# An antibody Fv against a winged helix-turn-helix regulator

The starting design was an antibody Fv whose heavy and light chains sat across helices and neighbouring loops of its target, a winged helix-turn-helix transcriptional regulator from Chloroflexota. All structures and binding effects here were computed, not observed.

Target sequence: MTALVFDALGHPTRREILTLLRAAPMPVGAIADHFPVSRPAISKHLRILQEAGLVNVCEQGTRNIFSINPSGFLEAKGYLEQFWDQALGSFQNFAEGMSGE

Starting design: VH: EVQLVQSGAEVKKPGSSVKVSCKASGYTFTQYYMHWVRQAPGQGLEWIGEISTDSGKTNYNQKFKDRATLTVDKSTSTAYMELSSLRSEDTAVYYCARETDDDWRPGQLYIWGQGTLVTVSS VL: DIQMTQSPSSVSASVGDRVTITCKASQGIEDNLAWYQQKPGKSPKLLIYAVGNLASGVPSRFSDSGSGTDFTLTISSLQPEDFATYFCQQNYMFERTFGGGTKVEIK

The two are predicted to dock like this:
């Protein structure tokens, strides 16, 4: 799960797709209109994002509507915060050592 | 059986237009994009464009966008390619092709029509 | 647009030979490449797509490899029915382009 999330975020096209989906859910055709690449190329990226848990898909008639999955972003945030918490802990220890002199 | 059956061969004069039809059967017409590809005699393949059979939205090869028009008629499950201002170099076999149904990697040209020879000569 | 360069333009080979055809894209296309076979007087036939995905009914002697700009189609043991012209195609950009083709002739 966490490894899939970071692999999915490692491609600039996928990050830009996520930025688009923050504004509104959209079908693949509308997403592809923002890129010079083909619908198949965008659909591949959307599948990678879905498998990583970063987007949801909802069938609406004959079209799939893609949207942000907040839960997937919370997982990545949580992983990164572990490193931030270690850094804060080290800073607090250093600061406490200085004040106790 | 999934089939794409194209209209018959045509002989045209320079400056005229041609409209090739592609009748689909054996599947739900509106579920797949239709593509058009041509092949000049003894030459390779050249992509003309694609059309959503559901919405009618088109994307064209830049080379053809001023002269090619792709349309569909949902009631007859038929796609059309019209090419205007014909020149001798437009002499080619014109194919329609339907996308694969692979949900993971859509957009591959899987089912092809038999081809329509269009000859442009004086 | 993306130019696709195939080599060789033709090859003569015997039944049972390993045949390798290369395809080079003018810019990166990731794995968005397909291979087609066309026999004389026939429509093209999809062989492999998205690198490594054999189309339905395609024999396992056909395989491909590559990513980015350099791609290869391999026929591991050439059969008489494999006499045909082979085309690569990129579908990374919305404007699809094909390679110039490789004619495989059976000796």
């Amino acid at each position: 799960m966490t490894a899939l999330v970071f692999d999915a975020l490692g491609h600039p096209t996928r990050r830009e797709i996520l930025t688009l989906l923050r504004a509104a859910p959209m079908p693949v055709g509308a997403i592809a209109d923002h890129f010079p690449v083909s619908r198949p190329a965008i659909s591949k990226h959307l599948r990678i994002l879905q498998e990583a848990g970063l987007v949801n898909v909802c069938e609406q008639g004959t079209r799939n509507i893609f949207s942000i999955n907040p839960s997937g972003f919370l997982e990545a945030k949580g992983y990164l915060e572990q490193f931030w918490d270690q850094a804060l802990g080290s800073f607090q220890n250093f600061a406490e050592g200085m004040s106790g002199e | 059986e999934v089939q794409l059956v194209q209209s018959g061969a045509e002989v045209k004069k320079p400056g005229s237009s041609v409209k090739v039809s592609c009748k689909a059967s054996g599947y739900t017409f509106t579920q797949y994009y239709m593509h058009w590809v041509r092949q000049a005699p003894g030459q390779g393949l050249e992509w003309i464009g694609e059309i959503s059979t559901d919405s009618g939205k088109t994307n064209y090869n830049q080379k053809f966008k001023d002269r090619a028009t792709l349309t569909v008629d949902k009631s007859t499950s038929t796609a059309y390619m019209e090419l205007s201002s014909l020149r001798s170099e437009d002499t080619a076999v014109y194919y329609c092709a339907r996308e694969t149904d692979d949900d993971w990697r859509p957009g591959q040209l899987y089912i092809w029509g038999q081809g329509t020879l269009v000859t442009v000569s004086s | 647009d993306i130019q696709m360069t195939q080599s060789p333009s033709s090859v003569s080979a015997s039944v049972g030979d390993r045949v390798t055809i290369t395809c080079k894209a003018s810019q990166g296309i990731e794995d968005n490449l397909a291979w087609y076979q066309q026999k004389p007087g026939k429509s093209p036939k999809l062989l492999i797509y998205a690198v490594g995905n054999l189309a339905s009914g395609v024999p396992s002697r056909f395989s491909d490899s590559g990513s980015g700009t350099d791609f290869t189609l391999t026929i591991s043991s050439l059969q008489p029915e494999d006499f045909a012209t082979y085309f690569c195609q990129q579908n990374y950009m919305f404007e699809r382009t094909f390679g110039g083709g490789t004619k495989v002739e059976i000796k």

Numbering runs sequentially along each chain. Binder residues are labelled heavy or light, and unlabelled residues belong to the target.

Heavy Glu50 and heavy Glu99 formed salt bridges with Arg39, while heavy Tyr33 lay against it. Heavy CDR3 reached Pro40, Ser43 and Arg47. Light CDR3 followed the loop from Pro36 to Ser38, and light Asp31 paired with Lys44.

## The Arg39 helix and its surroundings

Trial 1 combined heavy S52T and light N32Q. Heavy Ser52 had no stable contact, and light Asn32 rested on Ala41. The pair was worth a look because it improved predicted binding, and it became the running best. Heavy Thr52 grazed Arg63 and light Gln32 added Pro40, although light Glu30 lost a hydrogen bond to His11. Glutamine's longer reach may have helped, but neither swap was tested alone.

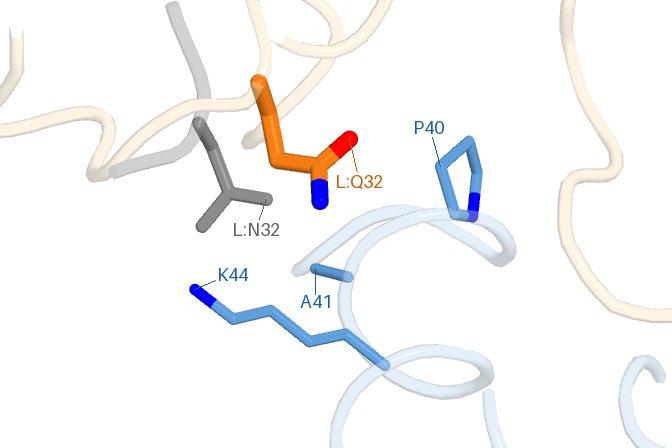
Light N32Q beside Pro40, Ala41 and Lys44, with the old side chain gray, the new one orange and target residues blue. Only one of the repeated predictions is pictured each time, with dashes for its possible hydrogen bonds; the discussion ignores those that don't recur across predictions.

Trial 2, light R96S, replaced a positive charge lying near the positive Arg39. Against the running best, predicted affinity stayed about level, and the swap was not kept. Serine made no lasting contact, suggesting that the apparent repulsion had cost little.

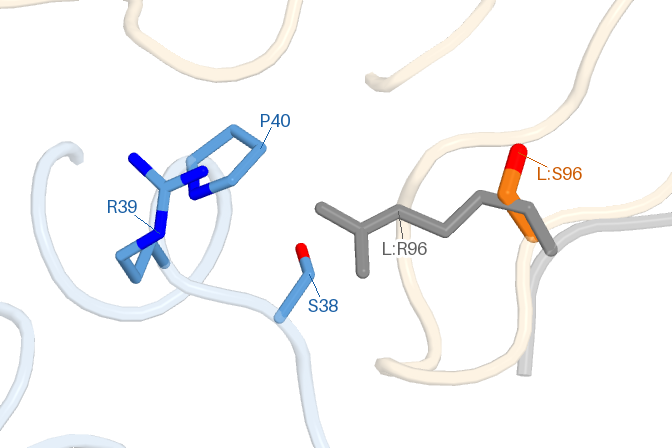
Light R96S with Ser38, Arg39 and Pro40.

Trial 3 joined heavy E99Y, at a salt bridge to Arg39, with light Q32F, over Pro40 and Ala41. With these swaps, engagement was expected to suffer, so both were dropped. Light Phe32 added Lys44, but heavy Tyr99 found no steady partner and heavy Trp104 lost a backbone hydrogen bond to Ser43. Removing an acid from Arg39 was a plausible cause.

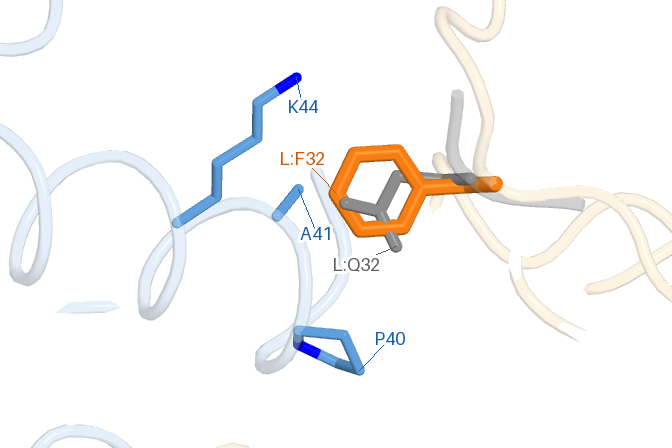
Light Q32F with Pro40, Ala41 and Lys44.

Trial 4 made heavy W104Y, heavy P106F, light Q32D and light M93G. Heavy Trp104 had bonded to Ser43 and covered Leu46, Arg47, Gln50, Val57 and Phe66, while heavy Pro106 touched Arg39, Pro40 and Ser43. Light Gln32 met Pro40 and Ala41, and light Met93 met Pro36. The prediction was reduced binding, and the set was discarded. Light Asp32 gained a salt bridge to Lys44, but heavy Tyr104 lost Ser43 and Leu46, and the other two replacements only brushed the target. Thinner packing probably outweighed the new charge pair.

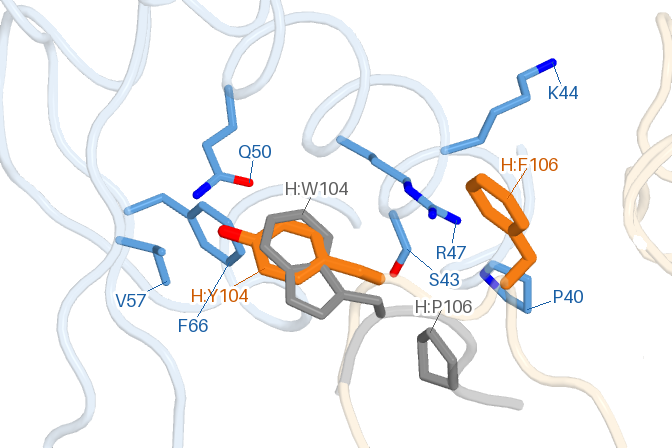
Heavy W104Y and heavy P106F with Pro40, Ser43, Arg47, Gln50 and Phe66.

## Thr62, Arg63 and the charged contacts

Trial 5 made one swap, heavy Q31K, where glutamine leaned on Thr62. It merited attention because it greatly improved predicted binding, becoming the running best. Heavy Lys31 kept Thr62 and added a backbone hydrogen bond to Arg63. The swap may have seated the loop better, although one bond hardly explained so large a gain.

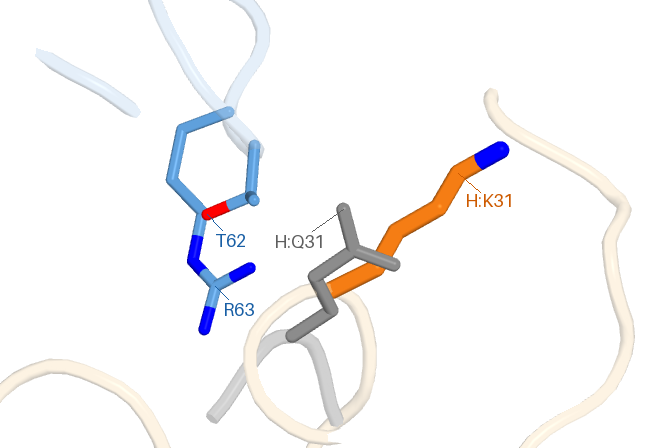
Heavy Q31K with Thr62 and Arg63.

Trial 6 tried heavy E50W and light D31E, replacing acids paired with Arg39 and Lys44, respectively. Relative to the running best, computed affinity fell, and neither was kept. Light Glu31 preserved its salt bridge, whereas heavy Trp50 made no stable contact, making the bulky, uncharged tryptophan the likelier culprit.

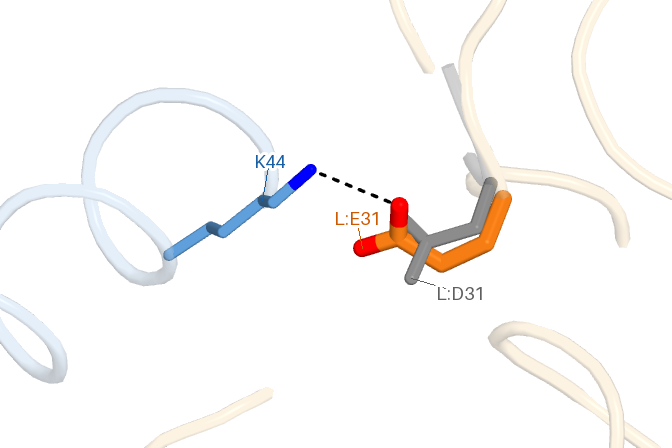
Light D31E with Lys44.

Trial 7 combined heavy Y33W, light D31G, light Y92W and light M93W. In order, the old residues had touched Arg39; Lys44; Val37, Ser38 and Ala41; and Pro36. Taking these on was predicted to impair engagement severely, and all were dropped. Each tryptophan still reached the target, but light Gly31 lost its salt bridge, and heavy Asp54 lost one with Arg63. Lost charge pairs and added bulk may both have contributed.

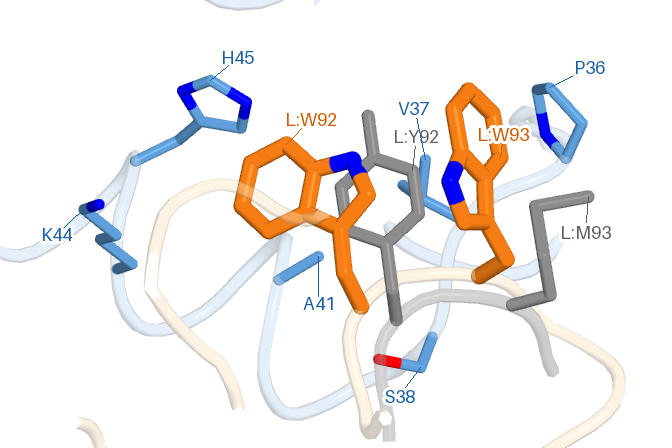
Light Y92W and light M93W with Pro36, Val37, Ser38, Ala41 and His45.

Trial 8 made heavy D54E, heavy W104Y, heavy R105L and light E30R. Heavy Asp54 had paired with Arg63 and light Glu30 with Lys44, while heavy Trp104 covered the Leu46 patch and heavy Arg105 lay near Arg47. The computed verdict was far weaker binding, so the set was rejected. No reliable complex emerged, leaving no contacts to explain the result, though repulsion between light Arg30 and Lys44 was one possibility.

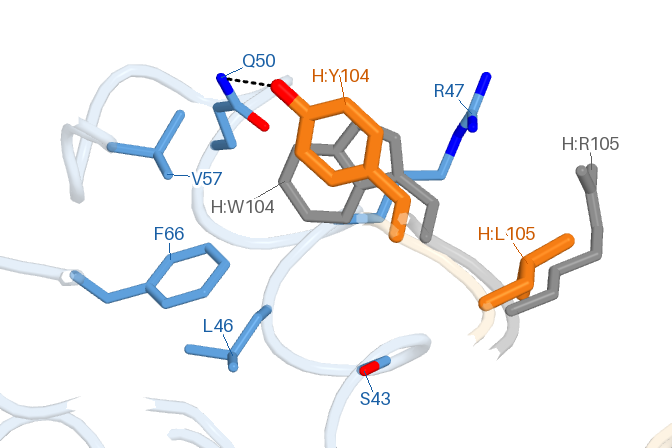
Heavy W104Y and heavy R105L with Ser43, Leu46, Arg47, Gln50 and Phe66.

Trial 9 paired heavy T30D with heavy K57Y. The threonine had made backbone hydrogen bonds to Thr62 and Arg63, and the lysine a salt bridge to Asp33. The pair was worth a look because it impaired predicted binding; it was not kept. Heavy Asp30 bonded only to Thr62, and heavy Tyr57 offered Asp33 a hydrogen bond without a complementary charge. Either change could have mattered.

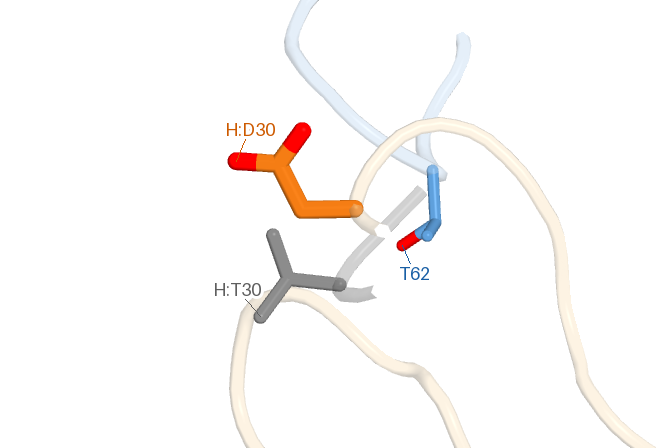
Heavy T30D with Thr62.

## The CDR3 loops

Trial 10 combined heavy W104Y, heavy P106F, light N91D and light F94K. The heavy residues had covered the helix from Arg39 to Gln50, and the light ones made backbone hydrogen bonds to Ser38 and Pro36, respectively. Modelled affinity stayed near that of the running best, which remained unchanged. Heavy Tyr104 lost Ser43 and Leu46, heavy Phe106 shifted to Arg47, and heavy Glu50 lost its salt bridge. Light Asp91 kept Ser38, while light Lys94 bonded to the backbones of Ala32, Phe35 and Val37, perhaps offsetting the losses.

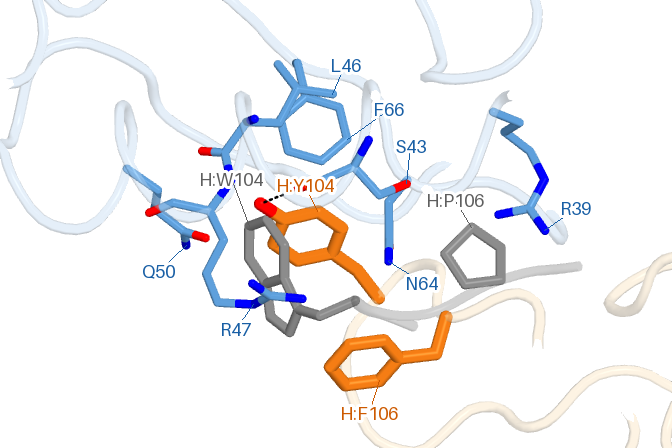
Heavy W104Y and heavy P106F with Arg39, Ser43, Leu46, Arg47 and Phe66.

Trial 11 repeated heavy P106F, light N91D and light F94K, now with light Q32N, where glutamine touched Pro40. Engagement was expected to be roughly preserved, and the set was not adopted. The repeated swaps made the same contacts, light Asn32 skimmed Ala41 and Lys44, and heavy Glu50 again lost Arg39. Gains and losses may again have cancelled.

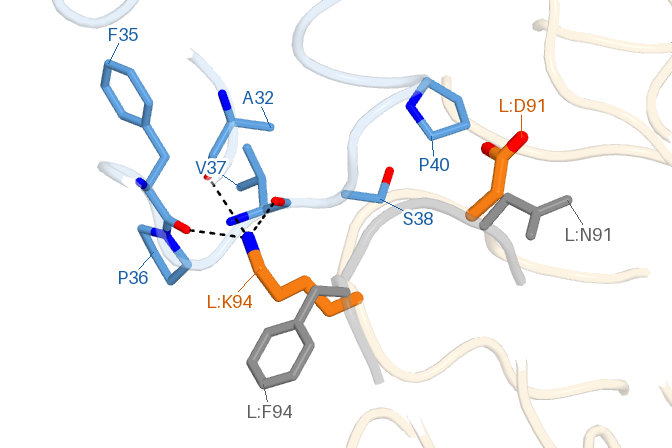
Light F94K and light N91D with Ala32, Phe35, Pro36, Val37 and Ser38.

Trial 12 made heavy E50Q and heavy G107E. The glutamate had paired with Arg39, and the glycine lay just within reach of Arg39 and Pro40. The prediction was sharply reduced binding, and both were discarded. The complex could not be modelled with confidence. Because losing that salt bridge had been tolerated in trials 10 and 11, crowding where glycine had been was a reasonable suspicion.

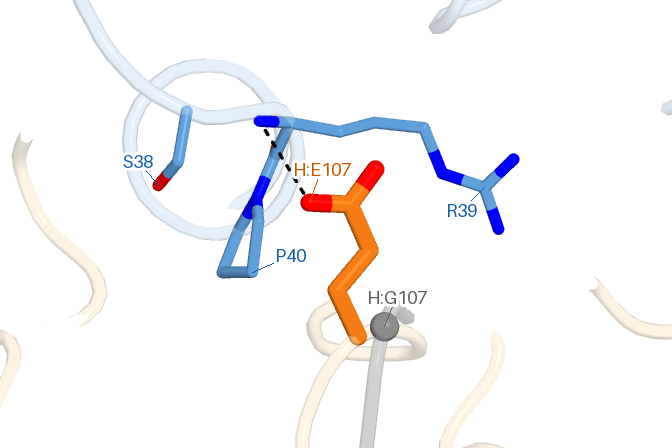
Heavy G107E with Ser38, Arg39 and Pro40.

Trial 13 combined heavy D103P, heavy P106I, light Q32N and light F94K. In order, the old residues had contacted Asn64; Arg39, Pro40 and Ser43; Pro40; and Pro36. The set deserved notice because it improved predicted binding, and it became the running best. Heavy Ile106 retained proline's contacts and added Val28, and light Lys94 again bonded to Ala32, Phe35 and Val37. Heavy Pro103 and light Asn32 made only glancing contact. Isoleucine plausibly fitted where phenylalanine had not, and lysine's amine suited backbone carbonyls, but no swap was isolated.

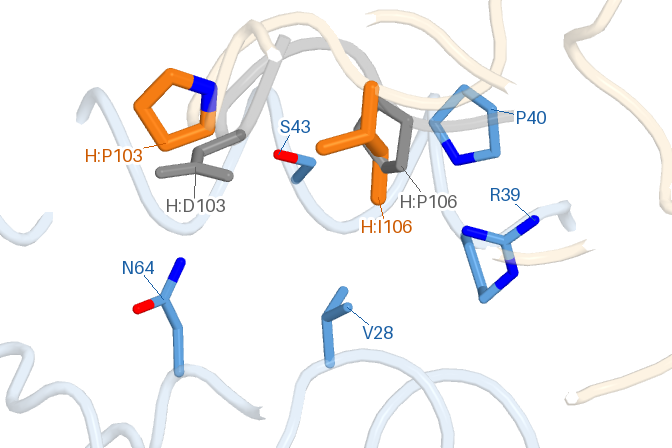
Heavy P106I and heavy D103P with Val28, Arg39, Pro40, Ser43 and Asn64.

## Around Ser38 and Lys44

Trial 14 tried heavy K57N and light Y92I. The lysine had paired with Asp33, while the tyrosine covered Val37 and Ala41 and bonded to Ser38. Compared with the running best, predicted affinity dropped, and neither was retained. Light Ile92 kept the backbone bonds but lost the packing, and heavy Asn57 lost Asp33. Both side chains were probably too short.

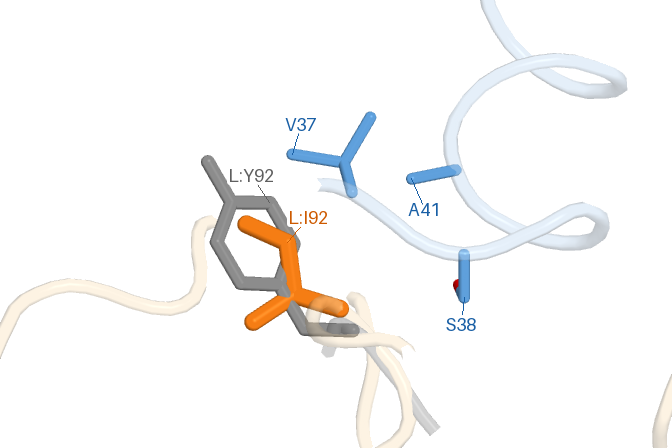
Light Y92I with Val37, Ser38 and Ala41.

Trial 15 made light E30V, at a salt bridge to Lys44, and light N91K, beside Ser38 and Pro40. With both, modelled engagement was impaired, so they were dropped. Light Lys91 kept its contacts, but light Val30 held none, and heavy Trp104 and heavy Ile106 lost Ser43. Removing an acid and adding a base likely suited this positive surface poorly.

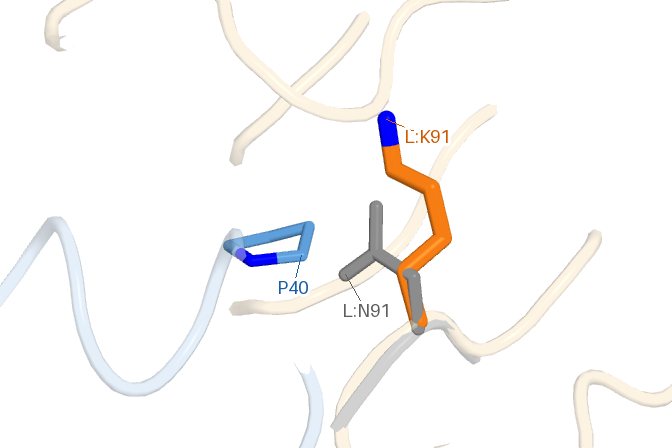
Light N91K with Pro40.

Trial 16, light R96Y, again replaced the arginine near Arg39. The computed call was essentially unchanged binding, and the running best stood. Tyrosine settled against Ser38 and Pro40, yet like serine it gave no clear benefit, suggesting a tolerant position.

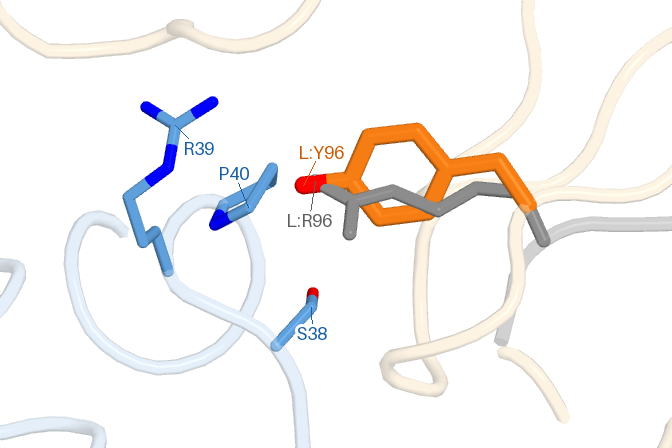
Light R96Y with Ser38, Arg39 and Pro40.

## The aromatic contacts

Trial 17 tested heavy W104Y alone. The tryptophan had bonded to Ser43 and spanned Leu46, Arg47, Gln50, Val57 and Phe66. The swap was instructive because it impaired predicted binding; it was not kept. Tyrosine retained Arg47 and Gln50, hydrogen-bonding to the latter, but lost the rest. Its smaller ring apparently covered too little of the hydrophobic patch, a cost that other swaps may have masked in trial 10.

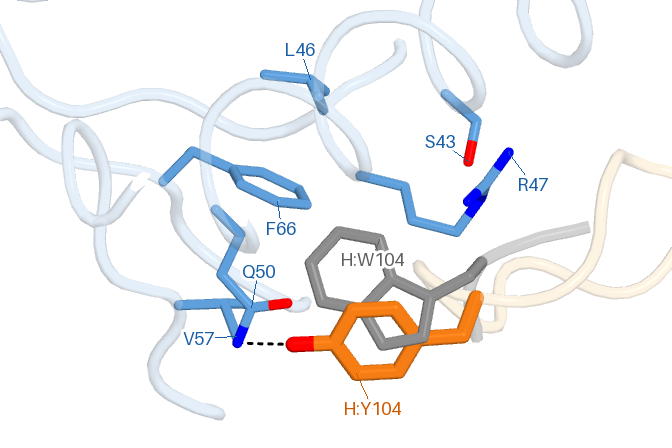
Heavy W104Y with Ser43, Leu46, Arg47, Gln50, Val57 and Phe66.

Trial 18 combined heavy Y33Q, heavy D54Y, light D31W and light R96W. Heavy Tyr33 and light Arg96 had neighboured Arg39, heavy Asp54 grazed Thr62 and Arg63, and light Asp31 paired with Lys44. Predicted affinity fell below that of the running best, and the set was dropped. Heavy Gln33 still met Arg39, heavy Tyr54 lay on Arg63, and light Trp96 brushed Ser38 and Pro40. Light Trp31 touched Lys44 without a salt bridge, possibly explaining part of the decline.

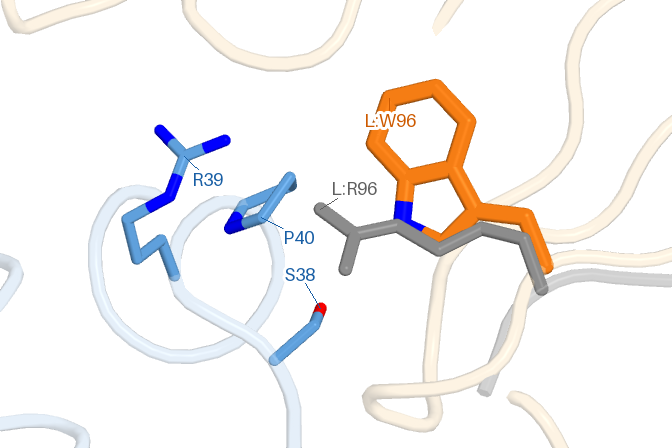
Light R96W with Ser38, Arg39 and Pro40.

## The whole interface

The best design overall came from trial 13. It carried heavy Q31K, heavy S52T, heavy D103P, heavy P106I and light F94K, with light Asn32 restored. Its interface was modelled confidently, and its predicted binding was far better than the starting design's.

Final design: VH: EVQLVQSGAEVKKPGSSVKVSCKASGYTFTKYYMHWVRQAPGQGLEWIGEITTDSGKTNYNQKFKDRATLTVDKSTSTAYMELSSLRSEDTAVYYCARETDDPWRIGQLYIWGQGTLVTVSS VL: DIQMTQSPSSVSASVGDRVTITCKASQGIEDNLAWYQQKPGKSPKLLIYAVGNLASGVPSRFSDSGSGTDFTLTISSLQPEDFATYFCQQNYMKERTFGGGTKVEIK

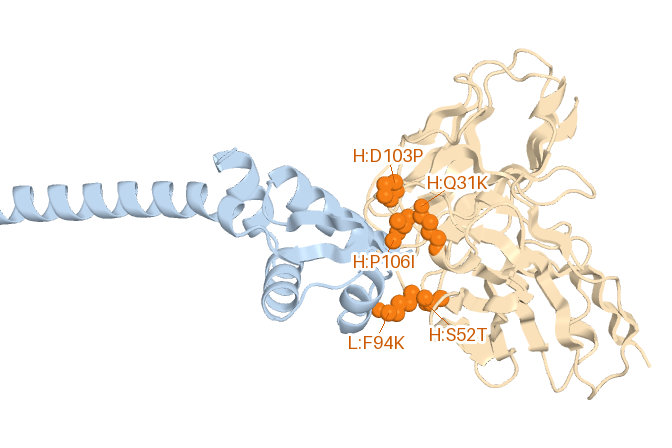
The final complex, with the target pale blue, the binder pale orange and side chains that differ from the start as orange spheres.

The predictions favored lysine at heavy 31, beside Thr62, and tryptophan at heavy 104, over the hydrophobic patch, each supported by a single swap. Grouped swaps pointed less directly to charge matching: acids at heavy 50 and 99 for Arg39, acids at light 30 and 31 for Lys44, and lysine at heavy 57 for Asp33. They also suggested a branched aliphatic side chain at heavy 106, tyrosine at light 92 and lysine at light 94 to reach the target's backbone. Light 96 tolerated both serine and tyrosine. The predictions generally disfavored trading salt bridges for aromatic bulk, shrinking heavy Trp104 and, more tentatively, replacing heavy Gly107 with a large charged residue.